# Side-chain swaps in a nanobody against a MarR family regulator

The target is a MarR family winged helix-turn-helix transcriptional regulator from Paracoccaceae. The site is a mostly helical surface that mixes nonpolar patches with charged side chains.

Target sequence: MKQDTDRLGLLLHDAARAVRKRFEARTSHLGLSTAQWRLLAQLSREPRATQARLADLLDIEPISVSRLIDRMEQGGWVRREADPCDRRARLVVPTQKTLDAYAGITAIADEVYAEALQGIDPARRADLVTMLRTIATNLDVPASGECPHQTSKASR

Starting nanobody (VHH): QVQLVESGGGSVQPGGSLRLSCVVSGYISDIPIIGWFRQVPGKGLEWVSGIIRKSGTTYYADSVKGRFTISQDNAKNTVYLQMNSLKPEDTAMYYCAAIVYEPDDFIPYAYWGKGTQVTVSS

In silico complex, binder last:
């Protein structure tokens, strides 16, 4: 029993690392830097944003975001459009290339998990997910509002 | 936490129509995209359509443009996929997903429904 728990942290770390590494290998063809990814992730939340808005969201200087957007426009990831409410403002919008990448990244993540779970039947996969959620719940520090009486009840 | 329940699948003849529903429950304020994916057994997931909930912006795969329409009813926390002019190649299990792309995370995370079967056959 002690030897099983002694290796638990290593197993969790190694499994998470292996999944992440496979995902990175499967998405490497996109050629996105960390900065470029951060901008695309913000556009997934706000798909028509000014450069000033993006600079604020990314917490970087306006000239730095302007250079980043220039590179991403040259790469076909984004385009600039005139703001219909303010003709002097330009909106940064994702291209179809970016929309395809969002979908492809999501599908790749699903495929990586399917590969990782190979050899584990569906009932055991459900058990694994439940056990991982239980571990996370047991170690999660309760937010304000959890009462000591409720933590002692069997219906937990 | 976030749960998605699809409904509206079934069998229909070619040229027919179906309307899929995806009811989203749980905390949803930070989920940027609700999407529909489909899978034929033995093949990978194919993206079908997506909607950004805050803006209502919609996206479609080329294979379904002009035939499928995604929409939402925020009062009911429901996303719909109206599928018209259905073809045998549209036969698949259809999944609704709530997808989050975090700027500082590398792997997107998604909440998946259990799926609803669509079968188009004569």
């Amino acid at each position: 029993m002690k030897q099983d728990t002694d290796r638990l942290g290593l197993l969790l770390h190694d499994a998470a690392r292996a999944v992440r590494k496979r995902f990175e290998a499967r998405t490497s063809h996109l050629g996105l830097s960390t900065a470029q990814w951060r901008l695309l992730a913000q556009l997934s939340r706000e798909p028509r944003a000014t450069q000033a808005r993006l600079a604020d969201l990314l917490d970087i200087e306006p000239i730095s975001v302007s250079r980043l957007i220039d590179r991403m426009e040259q790469g076909g990831w984004v385009r600039r459009e005139a703001d219909p409410c303010d003709r002097r403002a330009r909106l940064v919008v994702p291209t179809q290339k970016t929309l395809d990448a969002y979908a492809g990244i999501t599908a790749i993540a699903d495929e990586v998990y399917a590969e990782a779970l190979q050899g584990i039947d569906p009932a055991r996969r459900a058990d694994l997910v439940t056990m991982l959620r239980t571990i996370a719940t047991n170690l999660d520090v309760p937010a304000s509002g959890e009462c000591p009486h409720q933590t002692s009840k069997a219906s937990r | 936490q976030v749960q998605l329940v699809e409904s509206g699948g079934g069998s229909v003849q070619p040229g027919g129509s179906l309307r899929l529903s995806c009811v989203v429950s749980g905390y949803i304020s930070d989920i940027p995209i609700i999407g529909w994916f489909r899978q034929v057994p033995g093949k990978g997931l194919e993206w079908v359509s997506g909607i950004i909930r805050k803006s209502g912006t919609t996206y479609y795969a080329d294979s379904v443009k002009g035939r499928f329409t995604i929409s939402q009813d925020n009062a009911k926390n429901t996303v719909y996929l109206q599928m018209n002019s259905l073809k045998p190649e549209d036969t698949a299990m259809y999944y609704c997903a709530a997808i989050v792309y975090e700027p500082d995370d590398f792997i997107p995370y998604a909440y998946w429904g259990k799926g609803t079967q669509v079968t188009v056959s004569s």

Residues are numbered sequentially along each chain, not by an antibody scheme. All structures and outcomes came from comparing computed models of the complex, and none was measured. Each variant carried one swap in the template, meaning the best design up to that point.

## Ile99 to Asp

Consider the swap of Ile99 to Asp in the binder's CDR3, where the isoleucine lay against target Thr106. Relative to the starting design, predicted affinity was greatly lowered. No reliable pose emerged, so new contacts could not be assigned. Burying a carboxylate in place of a hydrocarbon was probably costly.

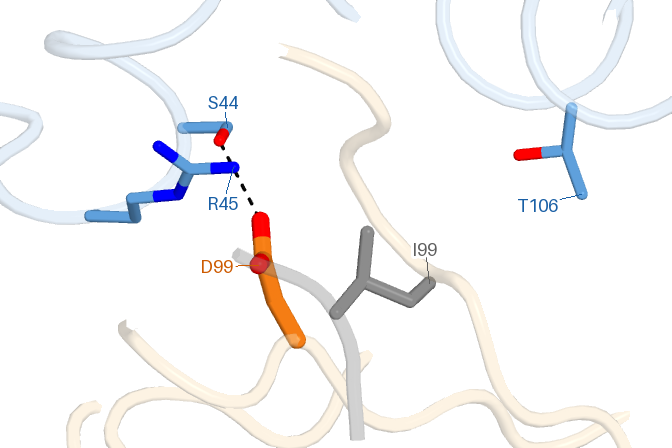
Ile99 to Asp near target Ser44, Arg45 and Thr106, with the old side chain gray, the new one orange and target residues blue. Throughout, dashed lines are the polar contacts of just the one model drawn; only those that persist from model to model count as bonds in the text.

## Ile52 to Leu

In CDR2, Ile52 touched target Pro47. As a result of its swap to Leu, predicted affinity increased. Leu52 kept that contact and also reached target Leu99 and Tyr102, while binder Ile33 and Ser55 settled against target Ser44 and Pro47, respectively. Leucine branches farther from the backbone, which likely extended its reach into this nonpolar patch. This variant became the template.

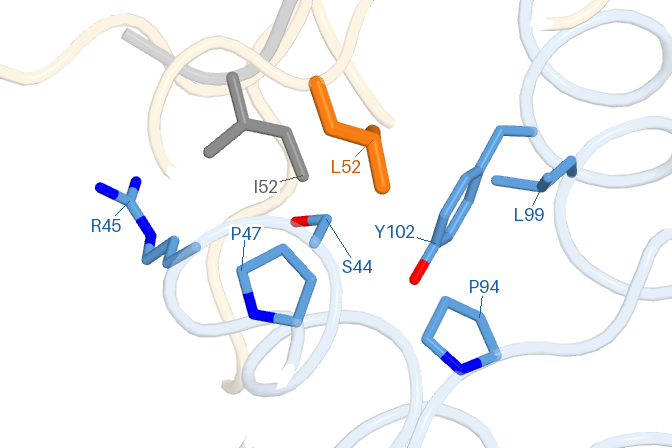
Ile52 to Leu among target Ser44, Pro47, Leu99 and Tyr102.

## Ile33 to Phe

Ile33, in CDR1, now rested on target Ser44 and Tyr102. Upon its swap to Phe, the complex was predicted to form far less readily. The model found no convincing placement for the binder, perhaps because the rigid ring needed more room than the site offered.

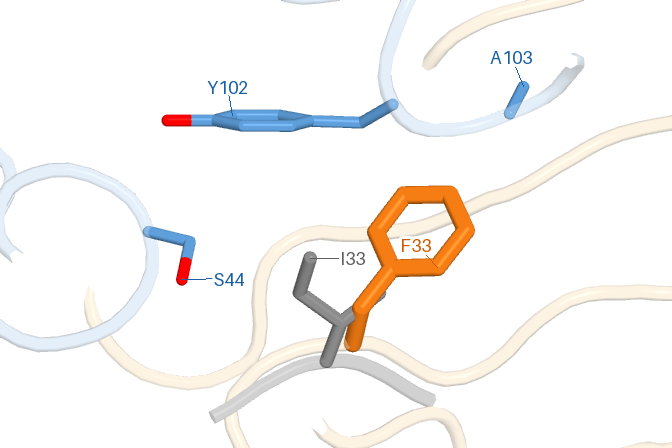
Ile33 to Phe beside target Ser44, Tyr102 and Ala103.

## Lys54 to Arg

Lys54 of CDR2, which only grazed target Arg45, Glu46 and Pro47, was changed to Arg. The modelled interaction kept about the strength of the template's. Arg54 formed a salt bridge with target Glu46 but also lay close to the binder's own Arg53, and repulsion may have cancelled the gain. The template kept Lys54.

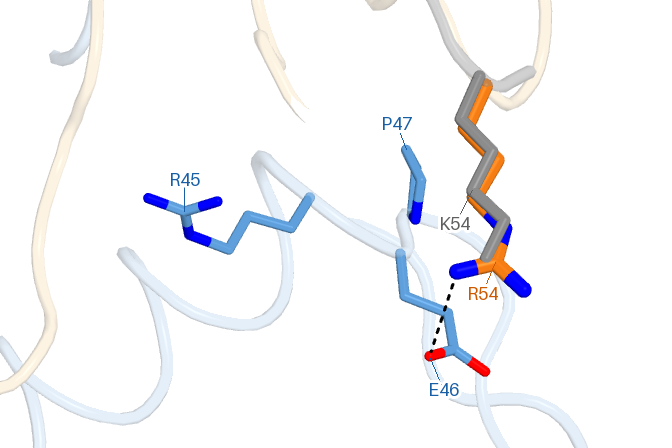
Lys54 to Arg near target Arg45, Glu46 and Pro47.

## Pro103 to Tyr

The Pro103 to Tyr variant replaced a CDR3 ring that sat on target Ala41 and Gln42. It was predicted to be the weaker binder. Tyr103 merely brushed target Arg45. Binder Asp30 lost its backbone hydrogen bond to that arginine, and framework Phe37 and Leu45 left target Thr106 and Asp110. Such distant losses suggested that the swap had disturbed the seating of the whole binder.

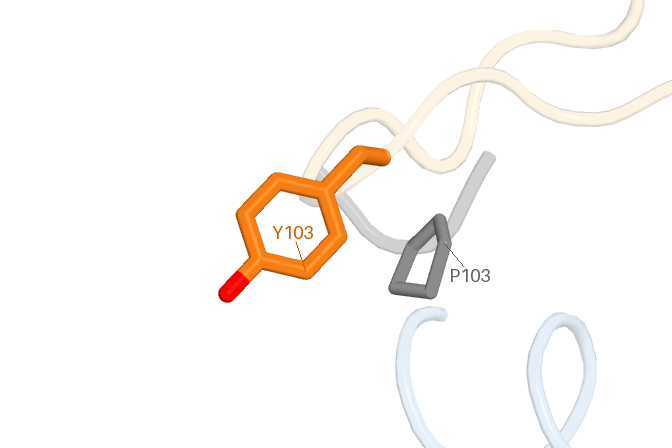
Pro103 to Tyr, with the old binder laid onto the new pose and no target residue close enough to be drawn.

## Tyr101 to Met

Tyr101 of CDR3 packed against target Ala41, Tyr102 and Ile105. It also hydrogen-bonded to Thr106, to the backbone of Tyr102 and, through its own backbone, to Arg45. Following its swap to Met, predicted affinity was roughly maintained. Met101 gave up the hydrogen bonds, kept the packing and added target Trp37, so nonpolar contact apparently sufficed here. The template was unchanged.

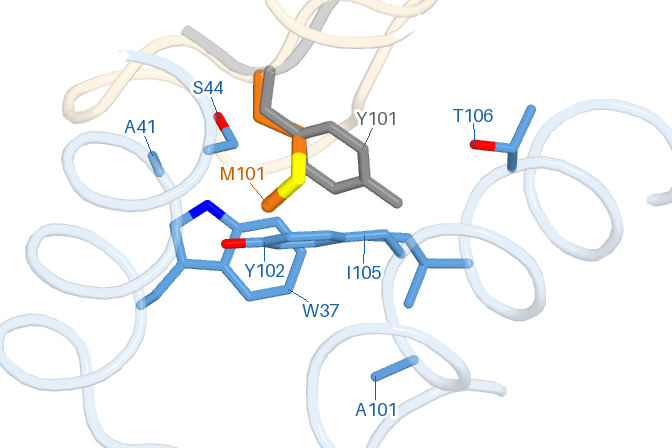
Tyr101 to Met among target Trp37, Ala41, Tyr102, Ile105 and Thr106.

## Tyr101 to Leu

Consider next the same tyrosine, with the same packing and hydrogen bonds, swapped to Leu. Predicted affinity was raised over the template's. Leu101 touched target Trp37, Ala41 and Tyr102 without hydrogen bonding. The contacts alone did not explain its advantage over methionine, though a less flexible side chain may lose less freedom on binding. Leu101 was carried forward.

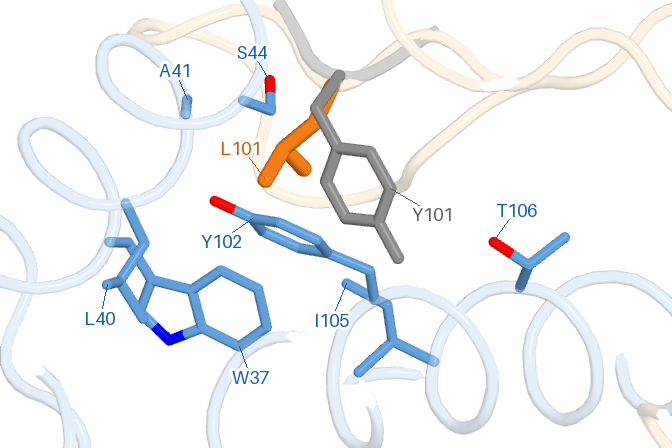
Tyr101 to Leu among target Trp37, Ala41, Tyr102 and Ile105.

## Leu52 to Thr

Binder Leu52 spanned target Pro47, Leu99 and Tyr102. With its swap to Thr, computed affinity decreased sharply. Thr52 reached only Pro47, and the pose shifted. Binder Trp47 and Tyr59 picked up target Leu99 and Pro47, but CDR1 lost contacts with Ser44, Arg45 and Tyr102. Like isoleucine, threonine branches close to the backbone, and it is smaller still, so it probably left the patch underfilled.

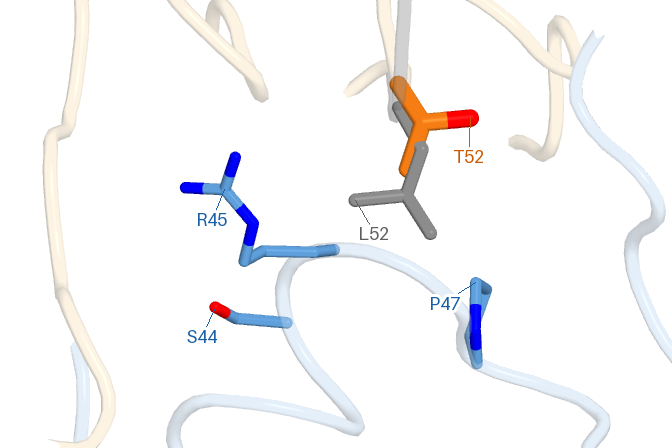
Leu52 to Thr near target Ser44, Arg45 and Pro47, with the old binder laid onto the new pose.

## Pro103 to Thr

In this template, Pro103 lay against target Arg38, Ala41 and Gln42. Upon its swap to Thr, the modelled complex formed less readily. Thr103 retained Ala41 and Gln42 but not Arg38, and neighboring Asp104 lost its salt bridge to that arginine. Since tyrosine had also fared worse, proline's constrained backbone probably helped to shape the loop.

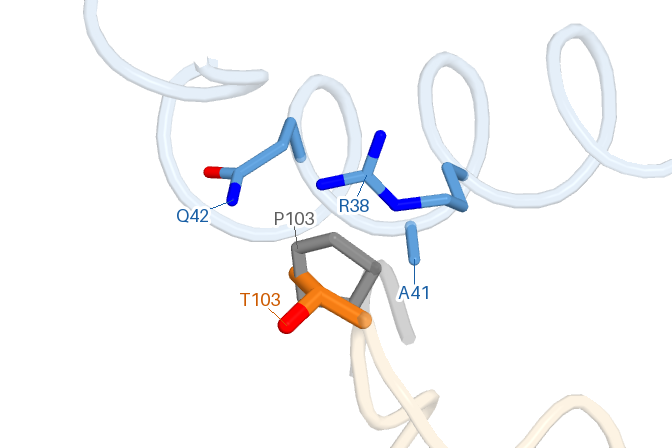
Pro103 to Thr beside target Arg38, Ala41 and Gln42.

## Glu102 to Pro

Glu102 of CDR3, which formed a salt bridge with target Arg45, was swapped to Pro. The predicted interaction lost strength against the template. Pro102 scarcely met target Ala41 and Arg45. Binder Pro103 traded Arg38 and Ala41 for Arg45, and Leu101 left Trp37. Both the missing charge and a distorted loop could have contributed.

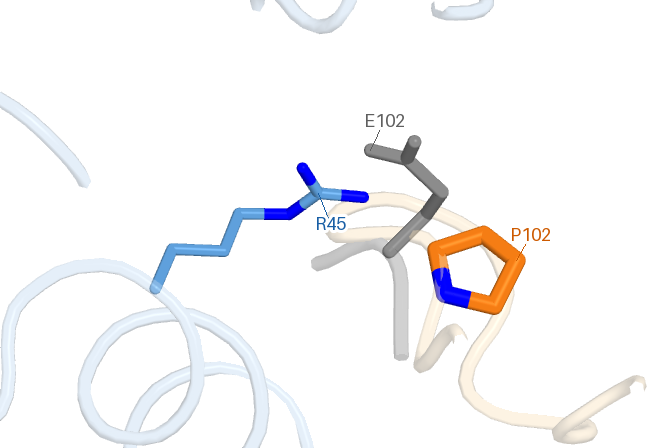
Glu102 to Pro beside target Arg45.

## Tyr59 to Phe

The Tyr59 to Phe variant removed the hydroxyl from a CDR2 ring that leaned on target Leu99. It was predicted to be the stronger binder. Phe59 kept the same contact, and Asp30 actually lost its backbone hydrogen bond to target Arg45, so the contacts did not account for the gain. A wholly nonpolar ring may be easier to bury beside leucine. This variant became the template.

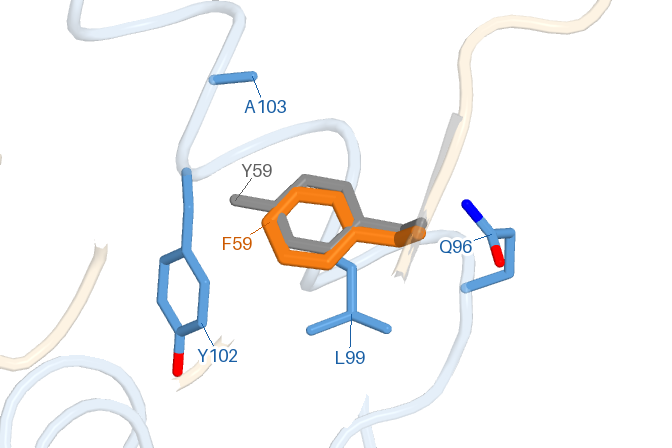
Tyr59 to Phe near target Gln96, Leu99, Tyr102 and Ala103.

## Ile99 to Gln

Binder Ile99 still rested on target Thr106. Following its swap to Gln, predicted affinity fell far below the template's, and no trustworthy pose was obtained. Glutamine is neutral, so charge alone seemed unlikely to explain the earlier aspartate result. Both swaps put a polar group in place of a branched hydrocarbon.

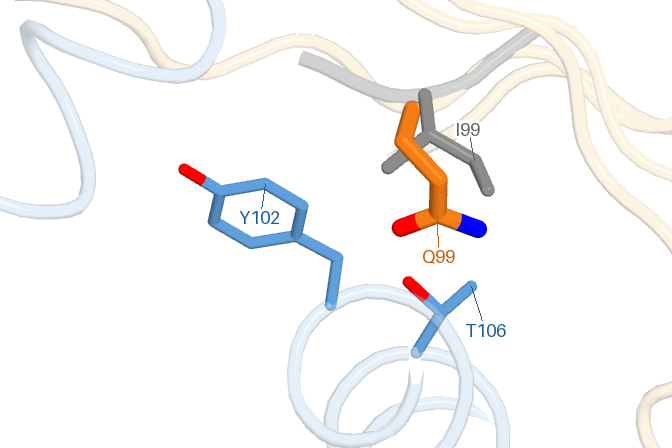
Ile99 to Gln near target Tyr102 and Thr106, with the variant laid onto the earlier design's pose.

## Ile33 to Tyr

Consider the swap of binder Ile33, which touched target Ser44 and Tyr102, to Tyr. Predicted affinity was greatly lowered. As with phenylalanine, the pose was too uncertain to interpret, and the two results together suggested a space too tight for an aromatic ring.

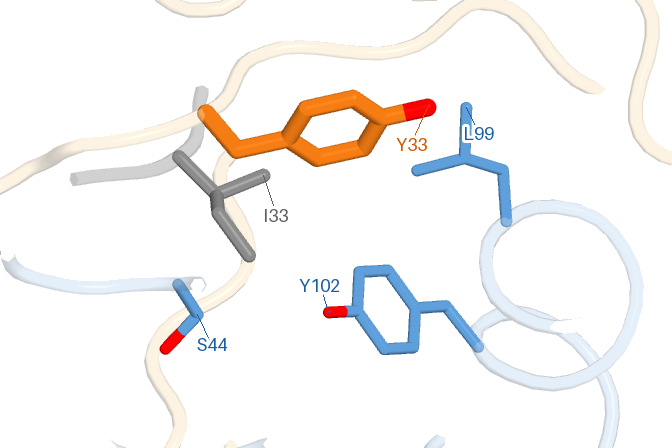
Ile33 to Tyr near target Ser44, Leu99 and Tyr102.

## Phe106 to Pro

Phe106 of CDR3 lay on target Trp37 in this template. After its swap to Pro, predicted affinity held about level. Pro106 touched target Arg20 instead, and Asp30 regained its backbone hydrogen bond to Arg45. The phenyl ring had met Phe23 and Glu24 in the starting design, so it may never have had a fixed niche. The template kept Phe106.

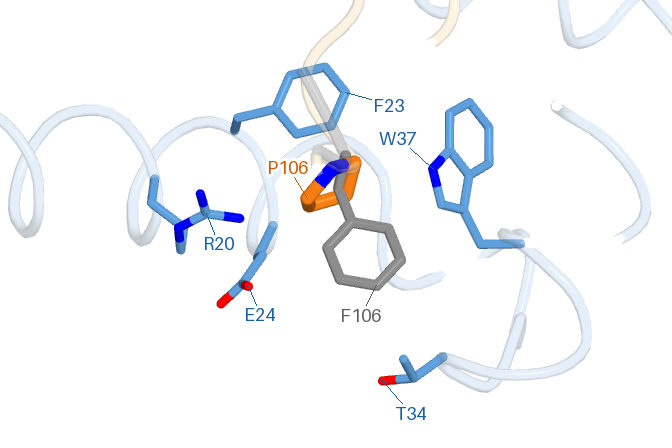
Phe106 to Pro near target Arg20, Phe23, Glu24 and Trp37.

## Leu52 to Gln

Binder Leu52 still covered target Pro47, Leu99 and Tyr102. Upon its swap to Gln, the complex was predicted to form about as readily. Gln52 stayed on Pro47, let go of Leu99 and Tyr102, and hydrogen-bonded to the backbone of target Leu43 and Ser44. Unlike threonine, it was apparently long enough to make up for lost packing with polar contacts. Leu52 was retained.

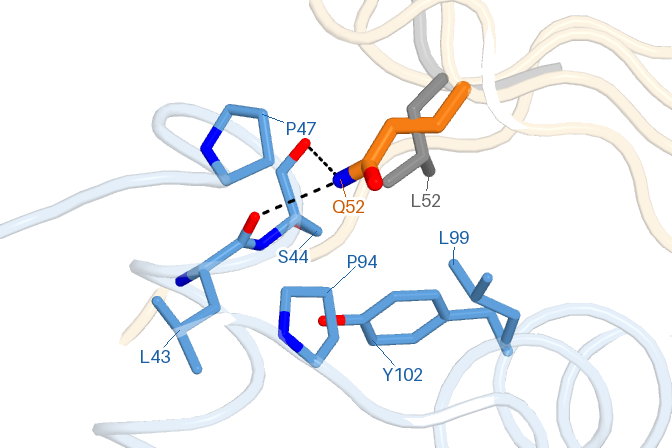
Leu52 to Gln among target Leu43, Ser44, Pro47, Leu99 and Tyr102.

## Ile99 to Tyr

Binder Ile99, in contact with target Thr106, was swapped to Tyr. The modelled interaction lost much of its strength against the template. Tyr99 still touched Thr106, but framework Trp47 and Trp112 came away from target Asp100 and Thr106, respectively. The large ring probably held the framework off the helix, so size seemed to matter here as well as polarity.

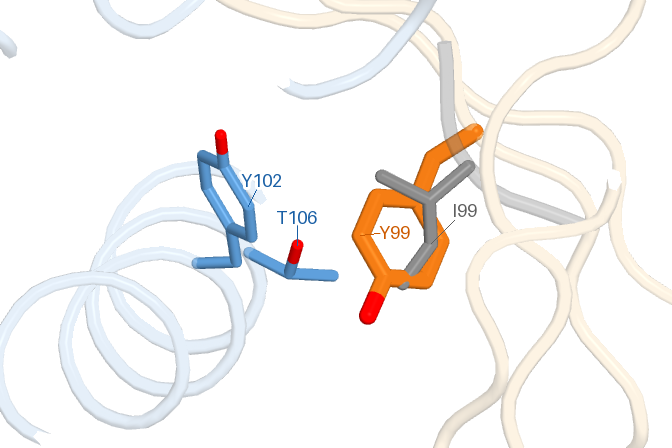
Ile99 to Tyr near target Tyr102 and Thr106.

## The resulting design

The best design combined Ile52 to Leu, Tyr101 to Leu and Tyr59 to Phe. It was predicted to bind far better than the start, and its interface was modelled with confidence.

Final sequence: QVQLVESGGGSVQPGGSLRLSCVVSGYISDIPIIGWFRQVPGKGLEWVSGILRKSGTTFYADSVKGRFTISQDNAKNTVYLQMNSLKPEDTAMYYCAAIVLEPDDFIPYAYWGKGTQVTVSS

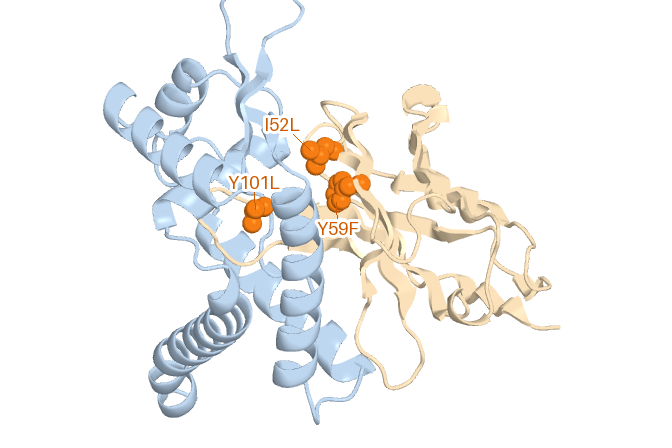
The whole final complex, with the target pale blue, the binder pale orange and the side chains that differ from the start as orange spheres.

## What the predictions favored

The predictions favored well-fitted nonpolar side chains at the center of the site. Binder positions 33, against target Ser44 and Tyr102, and 99, against Thr106, did best with isoleucine. Position 101 preferred leucine against Ala41 and Tyr102, and position 59 preferred phenylalanine on Leu99. Position 52 needed reach beside Pro47, supplied by leucine through packing or about equally by glutamine through hydrogen bonds to the target's backbone.

In CDR3, the models favored keeping Pro103 between Glu102 and Asp104, whose charges paired with target Arg45 and Arg38. Binder Ile107 and Pro108 covered target Phe23, and framework residues lined the helix from Asp100 to Asp110, though none of these was varied. Positions 54 and 106 each tolerated the swap tried.

The predictions argued against aromatic rings at binder position 33, polar or bulky side chains at 99, threonine at 52, proline at 102 and the loss of proline at 103.